Engineer: The target is an HPr family phosphocarrier protein from Bacillaceae.

Target sequence: MILERFTVTDKMGIHARPATKLVQTANKFTSNIYLGFGETQVNMKSITGIMTLGIAEGMNIEVMTEGEDEREAFQTLCELIEKECIGISSKAIS

Starting antibody Fv, numbered sequentially along each chain: VH: EVQLQQSGPELVKPGASVKVSCKASGYTFNLLFNYWVKQNHGESLEWIAYISLENGKAFYNQKFQGKATVTLDKSSSTAFMHLNSLTSEDSAVYYCARIGFSKPFWGQGTLVTVSA VL: QAVVTQESALTTSPGETVTLTCRSSTGAVTTRYFINWVQEKPDHLFSGLIGVTDRRLPGVPARFSGSLTGDKAVLTITGAQTEDEAIYFCALHYSRNMVFGGGTKLTVL

Structure prediction before any mutation:
């Protein structure tokens, strides 16, 4: 299990377009993949789960991967989040 | 609120097996994993295994592979841990814990005593 | 495998602020760890305090807080109470490894 925290930088938050990219990427992997928000989490492989959270710009989220391919899933999702300007890693914020 | 109820204490002979249950009640949909933990006589804690509440896939501490088997009955919200080939070194209190992005919830513990 | 180190014992007084630390032998404790703090009271009574580094949940007194400071996880008790006398464990989970600290016995005089 690997975790990372991001601050959402997309001006519209995690709306349909970034949510679709997250879902499509997450579905390439066999690991369990979760989007953490506050005291709850949703399955990142479910567009409905992500869309119901109403995540806005400036909010903090967690990405968790857990399974056989968790390292590959983690790296790919972190790269996607940064390259698509969905968010920036809390570790990258100094 | 989540409540974890474990099965009662076990007194068994060397070479026997035990099965510990952990039933969750209440508000469980925000929890991801069920962990099993051994508390040794020196009060140290060791994790044994965890099981995904979503798909029932288990992961084991290598020290406990072959000793412990963990399973999940989703319909009853009950996790199980089976310990085989017991020795006096397996005498301990065993806990279940359920964890998600919320605080962990712990069972009350199950005392297992292995006595000749 | 990682060794997780905590202070073996700390003594404080009612109303004082006390800080418990949790270090890993393999390097800095970061937000990539799934970090939990648990309290053990007499007769093996375990209660969860903090999840995901800093999340205090309903039912946990506001005087408990979790954080990362430098290279370690930290539990802070702001205004310690006599009922806070207990053993405090940190648990670190990264990748396939979950390791408990040895526990810190907190005495409140």
């Amino acid at each position: 299990m690997i975790l990372e925290r991001f601050t959402v930088t997309d001006k519209m938050g995690i709306h349909a377009r970034p949510a679709t990219k997250l879902v499509q990427t997450a579905n390439k992997f066999t690991s369990n993949i979760y989007l953490g928000f506050g005291e709850t989490q949703v399955n990142m492989k479910s567009i409905t789960g992500i869309m119901t959270l109403g995540i806005a710009e400036g909010m903090n989220i967690e990405v968790m991967t857990e399974g056989e391919d968790e390292r590959e899933a983690f790296q790919t999702l972190c790269e996607l989040i940064e390259k698509e300007c969905i968010g920036i890693s809390s570790k990258a914020i100094s | 609120e989540v409540q974890l109820q474990q099965s009662g204490p076990e007194l068994v002979k060397p070479g026997a097996s035990v099965k510990v249950s952990c039933k969750a009640s209440g508000y469980t949909f925000n929890l991801l994993f069920n962990y099993w933990v051994k508390q040794n006589h020196g009060e140290s804690l060791e994790w044994i295994a965890y099981i995904s509440l979503e798909n029932g896939k288990a992961f084991y501490n290598q020290k406990f592979q072959g000793k412990a088997t963990v399973t999940l009955d989703k319909s009853s919200s009950t996790a199980f841990m089976h310990l085989n080939s017991l020795t006096s070194e397996d005498s301990a209190v065993y806990y279940c814990a359920r964890i998600g992005f919320s605080k962990p919830f712990w069972g009350q513990g199950t005392l297992v005593t292995v006595s000749a | 495998q990682a060794v997780v180190t905590q202070e073996s014992a700390l003594t404080t007084s009612p109303g004082e602020t006390v800080t418990l630390t949790c270090r890993s032998s393999t390097g800095a404790v970061t937000t990539r760890y799934f970090i939990n703090w648990v309290q053990e009271k007499p007769d093996h009574l375990f209660s969860g305090l903090i999840g995901v580094t800093d999340r205090r949940l309903p039912g946990v007194p506001a005087r408990f807080s979790g954080s990362l400071t430098g290279d370690k996880a930290v539990l802070t008790i702001t205004g310690a109470q006599t009922e806070d006398e207990a053993i405090y464990f940190c648990a670190l989970h990264y990748s396939r490894n979950m390791v408990f600290g040895g526990g810190t016995k907190l005495t409140v005089l």

Analyst: All the structures and binding effects here come from computation, not measurement.

Engineer: Would you expect VL Arg96→Leu to help this binder engage the target?

Analyst: No, it is predicted to hinder engagement, so arginine stays. In CDR-L3, Arg96 hydrogen-bonds to the backbone of target Gly67, whereas leucine only grazes target Met1 and Glu70. A nonpolar side chain cannot replace that bond, and probably suits this acidic patch less well.

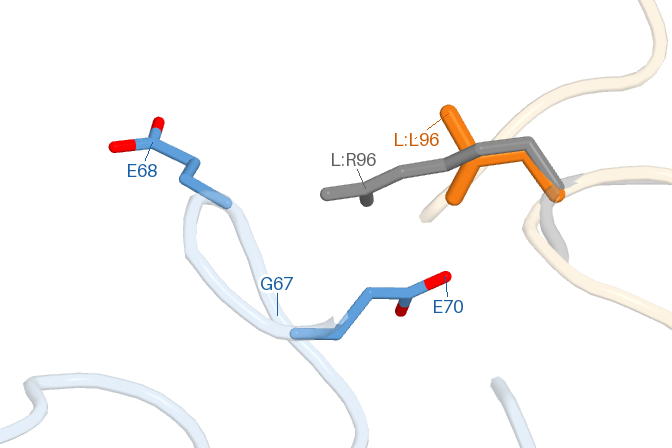
VL Arg96→Leu near target Gly67, Glu68 and Glu70, with the old side chain gray, the new one orange and target residues blue. Here and below, any dashes link polar atoms that lie close in one sampled model; the text counts only contacts that most of the models share.

Engineer: Will VH Lys103→Arg with VH Pro104→Ile let the binder engage the target more strongly?

Analyst: Yes, more strongly in the predictions, making this the best design so far. Neither CDR-H3 position holds a steady contact before or after. Elsewhere, VH Ser52 gains a hydrogen bond to target Asn32, while VH Glu54 loses one to target Tyr34. Replacing proline may let the loop settle differently, but neither mutation can be credited alone.

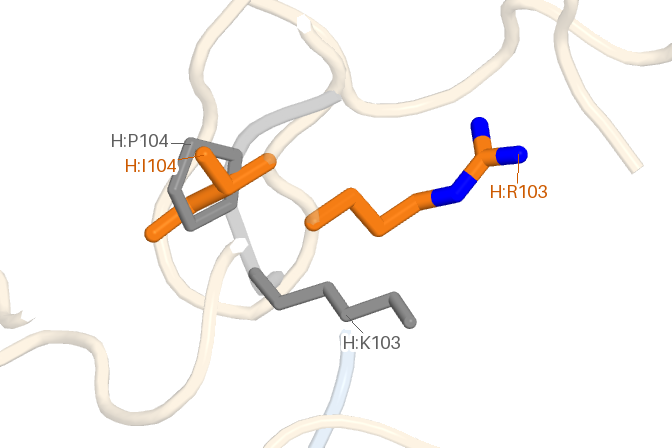
VH Lys103→Arg and Pro104→Ile, with no target residue close enough to draw.

Engineer: Do VH Leu32→Val and VL Arg96→Pro together make the modelled association less stable?

Analyst: Yes, much less stable, and both are dropped. In CDR-H1, valine still rests against target Tyr34 and Gln41, as leucine does. Proline loses the arginine's packing against target Glu68, and nearby VL Tyr94 loses contact with target Ile2. Proline may distort CDR-L3, though the valine could share the blame.

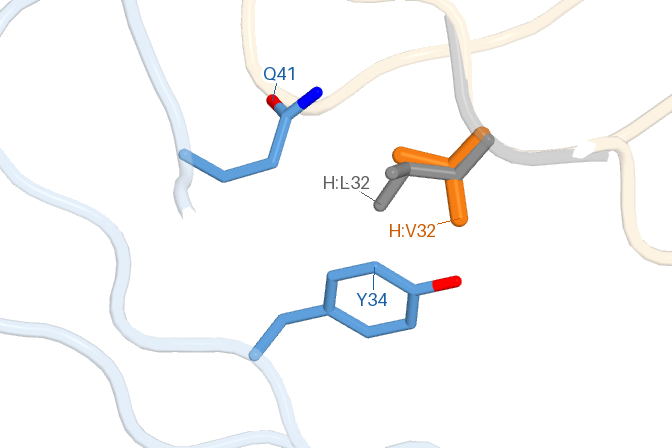
VH Leu32→Val beside target Tyr34 and Gln41.

Engineer: Does VH Tyr35→Ile reduce the binder's predicted affinity?

Analyst: Yes, it reduces it, so tyrosine remains. This CDR-H1 tyrosine just brushes target Met1, while isoleucine makes no lasting contact, and VH Asn30 stops packing against target Gln41. With so little direct contact at stake, the ring may matter mainly as support for the surrounding loops.

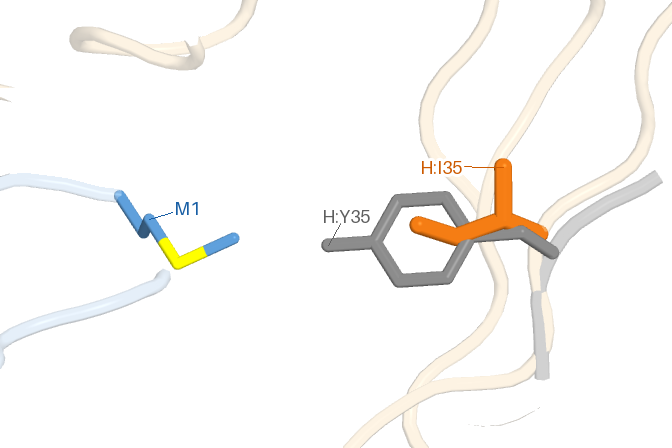
VH Tyr35→Ile near target Met1.

Engineer: Is the VH Phe29→Ser variant worse at binding than the best design so far?

Analyst: No, it is predicted to be better, and serine is carried forward. The CDR-H1 phenylalanine only skims target Thr40, and serine has no steady partner. The contacts don't explain the gain.

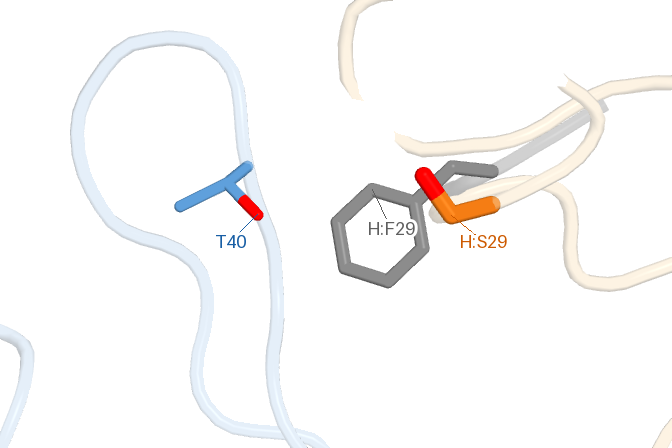
VH Phe29→Ser near target Thr40.

Engineer: Suppose VH Leu32→Gly and VH Tyr35→Lys were present. Would this become a poorer binder?

Analyst: Yes, a far poorer one by prediction, and neither is kept. Leucine's packing on target Tyr34 and Gln41 and tyrosine's light touch on target Met1 give way to a complex that cannot be modelled with confidence. Glycine may loosen the loop, or lysine may put a charge where the ring gave support; their effects cannot be separated.

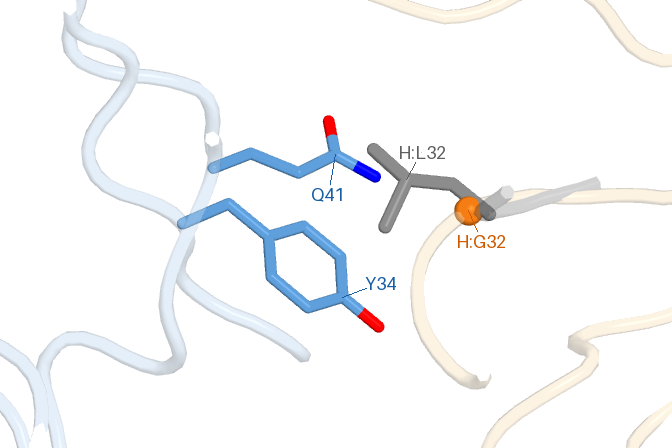
VH Leu32→Gly with target Tyr34 and Gln41.

Engineer: Would you expect VH Gly100→Glu to help engagement?

Analyst: No, it should hinder it, according to the model, so glycine stays. This CDR-H3 glycine lies at the fringe of target Gln41. Glutamate makes only glancing contact with target Gln41 and Glu39, and VH Asn30 loses its hydrogen bond to target Thr40. Added bulk and a negative charge near another acid are plausible costs.

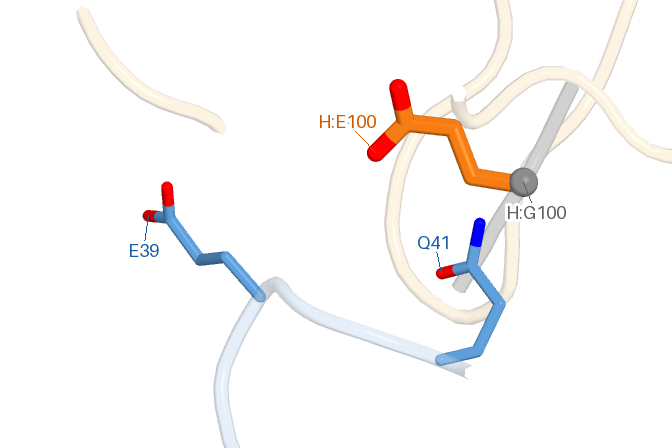
VH Gly100→Glu near target Glu39 and Gln41.

Engineer: Will VH Phe101→Thr let the binder engage more strongly?

Analyst: No, predicted engagement is much weaker, and phenylalanine is retained. Its ring extends from CDR-H3 across target Gly36, Gln41, Glu62 and Met64. Threonine keeps the backbone hydrogen bond to target Gln41 and adds another through its side chain, but no longer reaches target Glu62. VH Phe33 also loses contact with target Met64. Broad coverage of this sheet seems worth more than an extra polar bond.

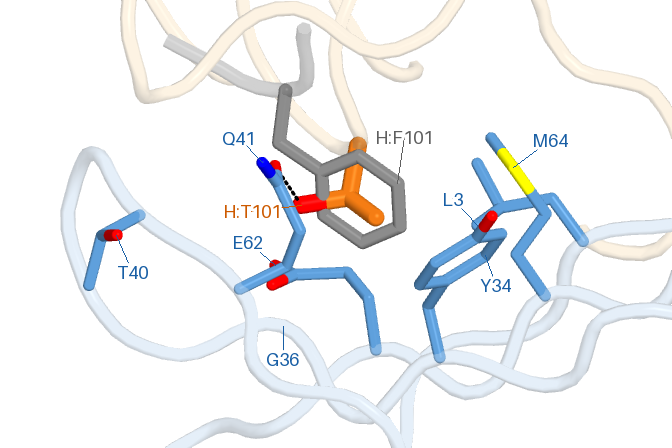
VH Phe101→Thr among target Leu3, Tyr34, Gly36, Thr40, Gln41, Glu62 and Met64.

Engineer: Do VL Arg32→Leu and VL His93→Tyr together make the association less stable?

Analyst: Yes, the computed association is less stable, so both are set aside. In CDR-L1, leucine preserves the backbone hydrogen bond with target Leu3 and the packing on target Phe74. It removes a like-charge approach to target Lys91, but also the salt bridge to target Glu4. In CDR-L3, tyrosine sits against target Met1 as histidine does. The lost bridge is a likely cause, though it is not isolated.

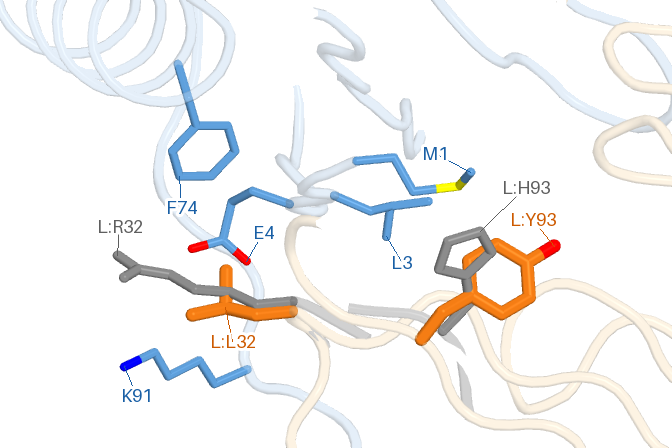
VL Arg32→Leu and His93→Tyr with target Met1, Leu3, Glu4, Phe74 and Lys91.

Engineer: Does VL Thr31→Ser reduce predicted affinity?

Analyst: No, it leaves it about as is, and threonine stays. Both residues hydrogen-bond from CDR-L1 to target Glu4. They share a hydroxyl, so threonine's methyl group appears dispensable.

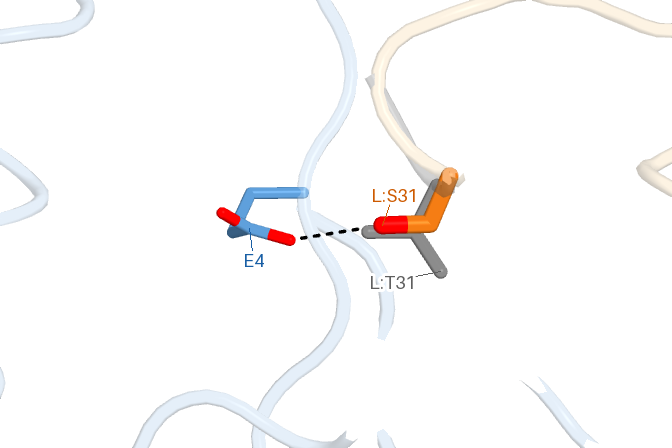
VL Thr31→Ser beside target Glu4.

Engineer: Is the VH Leu32→Asp variant worse at binding than the best design so far?

Analyst: No, its predicted binding is better, and it becomes the best design so far. Aspartate gives up leucine's packing on target Tyr34 and Gln41, only brushing the latter. Neighboring VH Leu31 takes over, packing on both and forming a backbone hydrogen bond to target Gln41, while VH Asn30 loses its bonds to target Thr40 and Gln41. The loop seems to rearrange, perhaps because aspartate prefers solvent, so the patch still has a leucine over it.

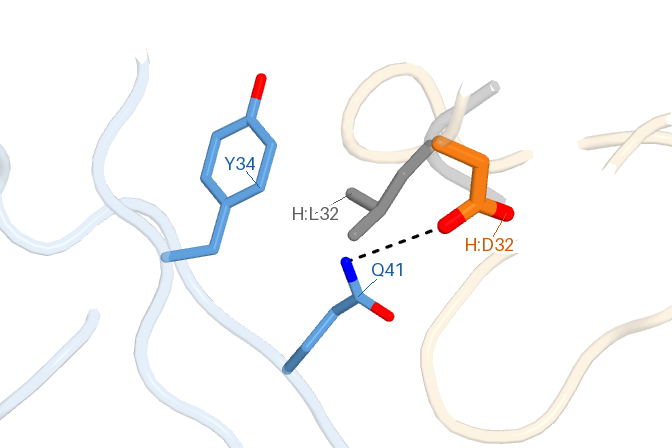
VH Leu32→Asp near target Tyr34 and Gln41.

Engineer: Suppose VH Ser52→Ala were present. Would this become a poorer binder?

Analyst: No, it is predicted to be about as good, and serine remains. Alanine loses the CDR-H2 hydrogen bond to target Asn32, merely grazing that residue and target Glu66, while VL Phe34 gains packing on target Met64. The bond is either worth little or offset.

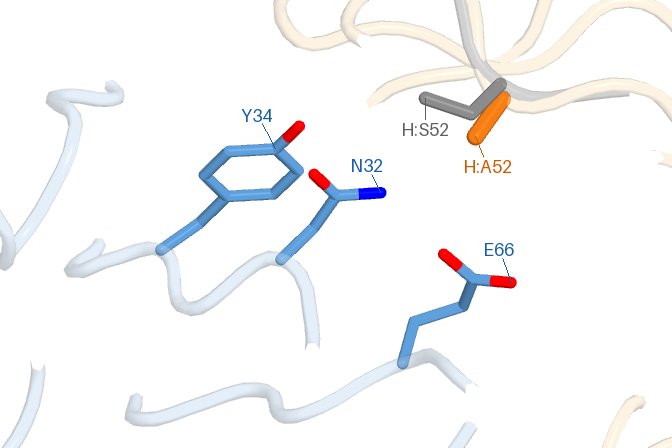
VH Ser52→Ala near target Asn32, Tyr34 and Glu66.

Engineer: Would you expect VL Asp54→Glu to help engagement?

Analyst: No, modelled engagement seems unaffected, so it is not adopted. Both acids form a salt bridge from CDR-L2 to target Arg5. The longer glutamate also reaches target Ile93, with no evident benefit.

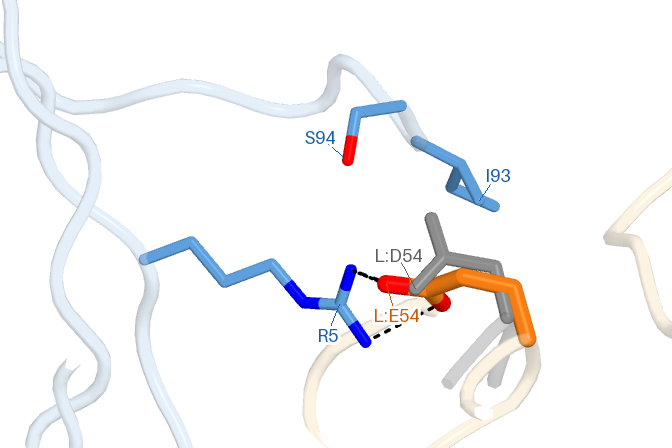
VL Asp54→Glu with target Arg5, Ile93 and Ser94.

Engineer: Will VH Phe59→Leu let the binder engage more strongly?

Analyst: No, about as strongly in the model, and phenylalanine stays. Leucine loses the CDR-H2 ring's contact with target Gly67, and VL Arg96 loses a hydrogen bond to the backbone of target Glu68. These particular contacts apparently contribute little.

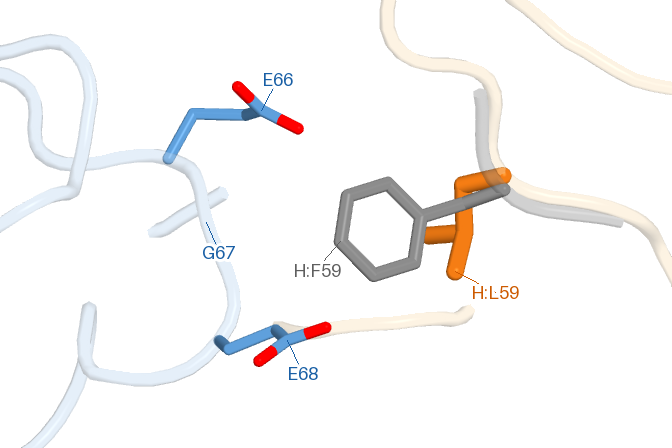
VH Phe59→Leu near target Glu66, Gly67 and Glu68.

Engineer: Does VL Tyr33→Phe make the association less stable?

Analyst: No, predicted stability is about the same, so tyrosine is kept. Either ring in CDR-L1 makes only faint contact with target Leu3, and the hydroxyl has no apparent role in binding.

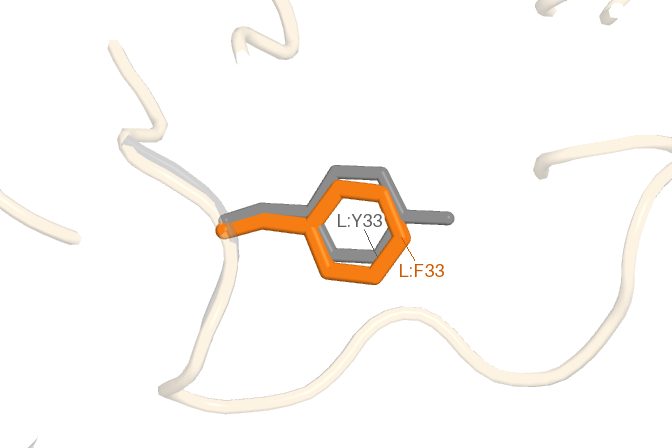
VL Tyr33→Phe, with no target residue near enough to show.

Engineer: Does VL Asp54→Leu reduce predicted affinity?

Analyst: No, it is essentially unchanged, and aspartate stays. Leucine gives up the salt bridge to target Arg5 and just skims target Ser94, and VL Val52 loses its backbone hydrogen bond to that arginine. Meanwhile, VL Phe34 gains packing on target Leu3 and Met64, and VH Tyr50 on target Met1, which may compensate. With glutamate and leucine both tolerated, the bridge looks optional.

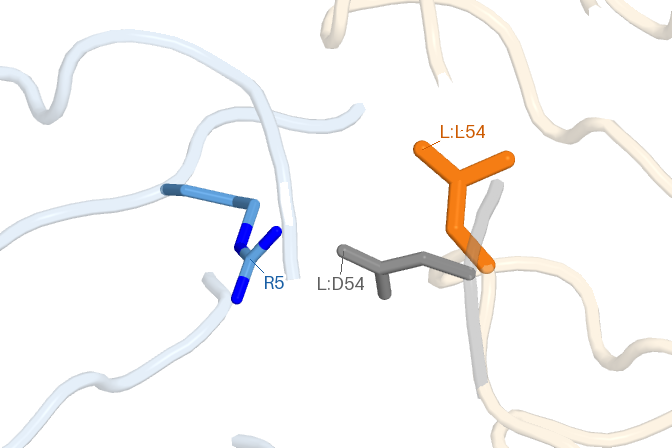
VL Asp54→Leu beside target Arg5.

Engineer: Is the VH Glu54→Asp variant worse at binding than the best design so far?

Analyst: No, the two are predicted to be equivalent, and glutamate remains. From CDR-H2, it hydrogen-bonds to target Tyr34 and Asn43. The shorter aspartate keeps only the tyrosine bond, suggesting that the other matters little.

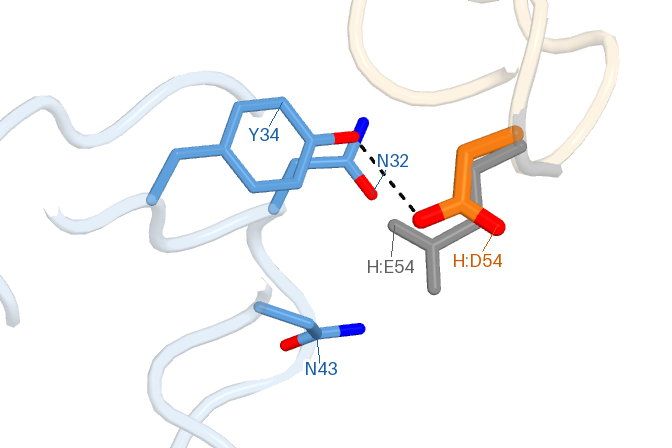
VH Glu54→Asp near target Asn32, Tyr34 and Asn43.

Engineer: Which design comes out best overall?

Analyst: The one carrying VH Phe29→Ser, Leu32→Asp, Lys103→Arg and Pro104→Ile, with VL unchanged. It is predicted to bind far better than the start, with a confidently modelled interface in which VH Arg103 now hydrogen-bonds to target Gln41.

Final sequences: VH: EVQLQQSGPELVKPGASVKVSCKASGYTSNLDFNYWVKQNHGESLEWIAYISLENGKAFYNQKFQGKATVTLDKSSSTAFMHLNSLTSEDSAVYYCARIGFSRIFWGQGTLVTVSA VL: QAVVTQESALTTSPGETVTLTCRSSTGAVTTRYFINWVQEKPDHLFSGLIGVTDRRLPGVPARFSGSLTGDKAVLTITGAQTEDEAIYFCALHYSRNMVFGGGTKLTVL

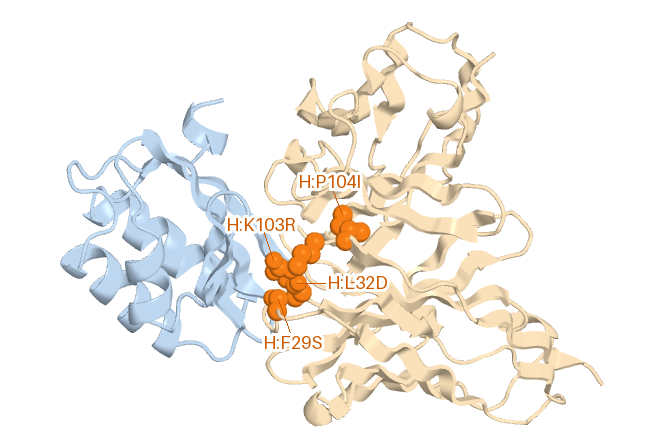
The whole final complex, with the target pale blue, the binder pale orange and side chains that differ from the start as orange spheres.

Engineer: What does this target want from a binder?

Analyst: The predictions favor broad, nonpolar coverage of its sheet: a large ring at VH Phe101 over target Gly36, Gln41, Glu62 and Met64, VH Phe33 against target Met1 and Met64, and VH Leu31 over target Tyr34 and Gln41. Around these they favor serine at VH 29, aspartate at VH 32, tyrosine at VH 35 and the Arg103–Ile104 pair in VH, whose benefits may be largely indirect.

They also favor VL Arg96 by the target's Gly67–Glu68 loop and, less certainly, VL Arg32 opposite target Glu4. Backbone hydrogen bonds from VL Arg32 and Ser95 hold the target's first strand. VL 31, 33 and 54 and VH 52, 54 and 59 tolerate the substitutions tried.

The changes to avoid are shrinking VH Phe101, putting an acid at VH 100 near target Glu39, removing the VH Tyr35 ring, and trading those VL arginines for nonpolar residues.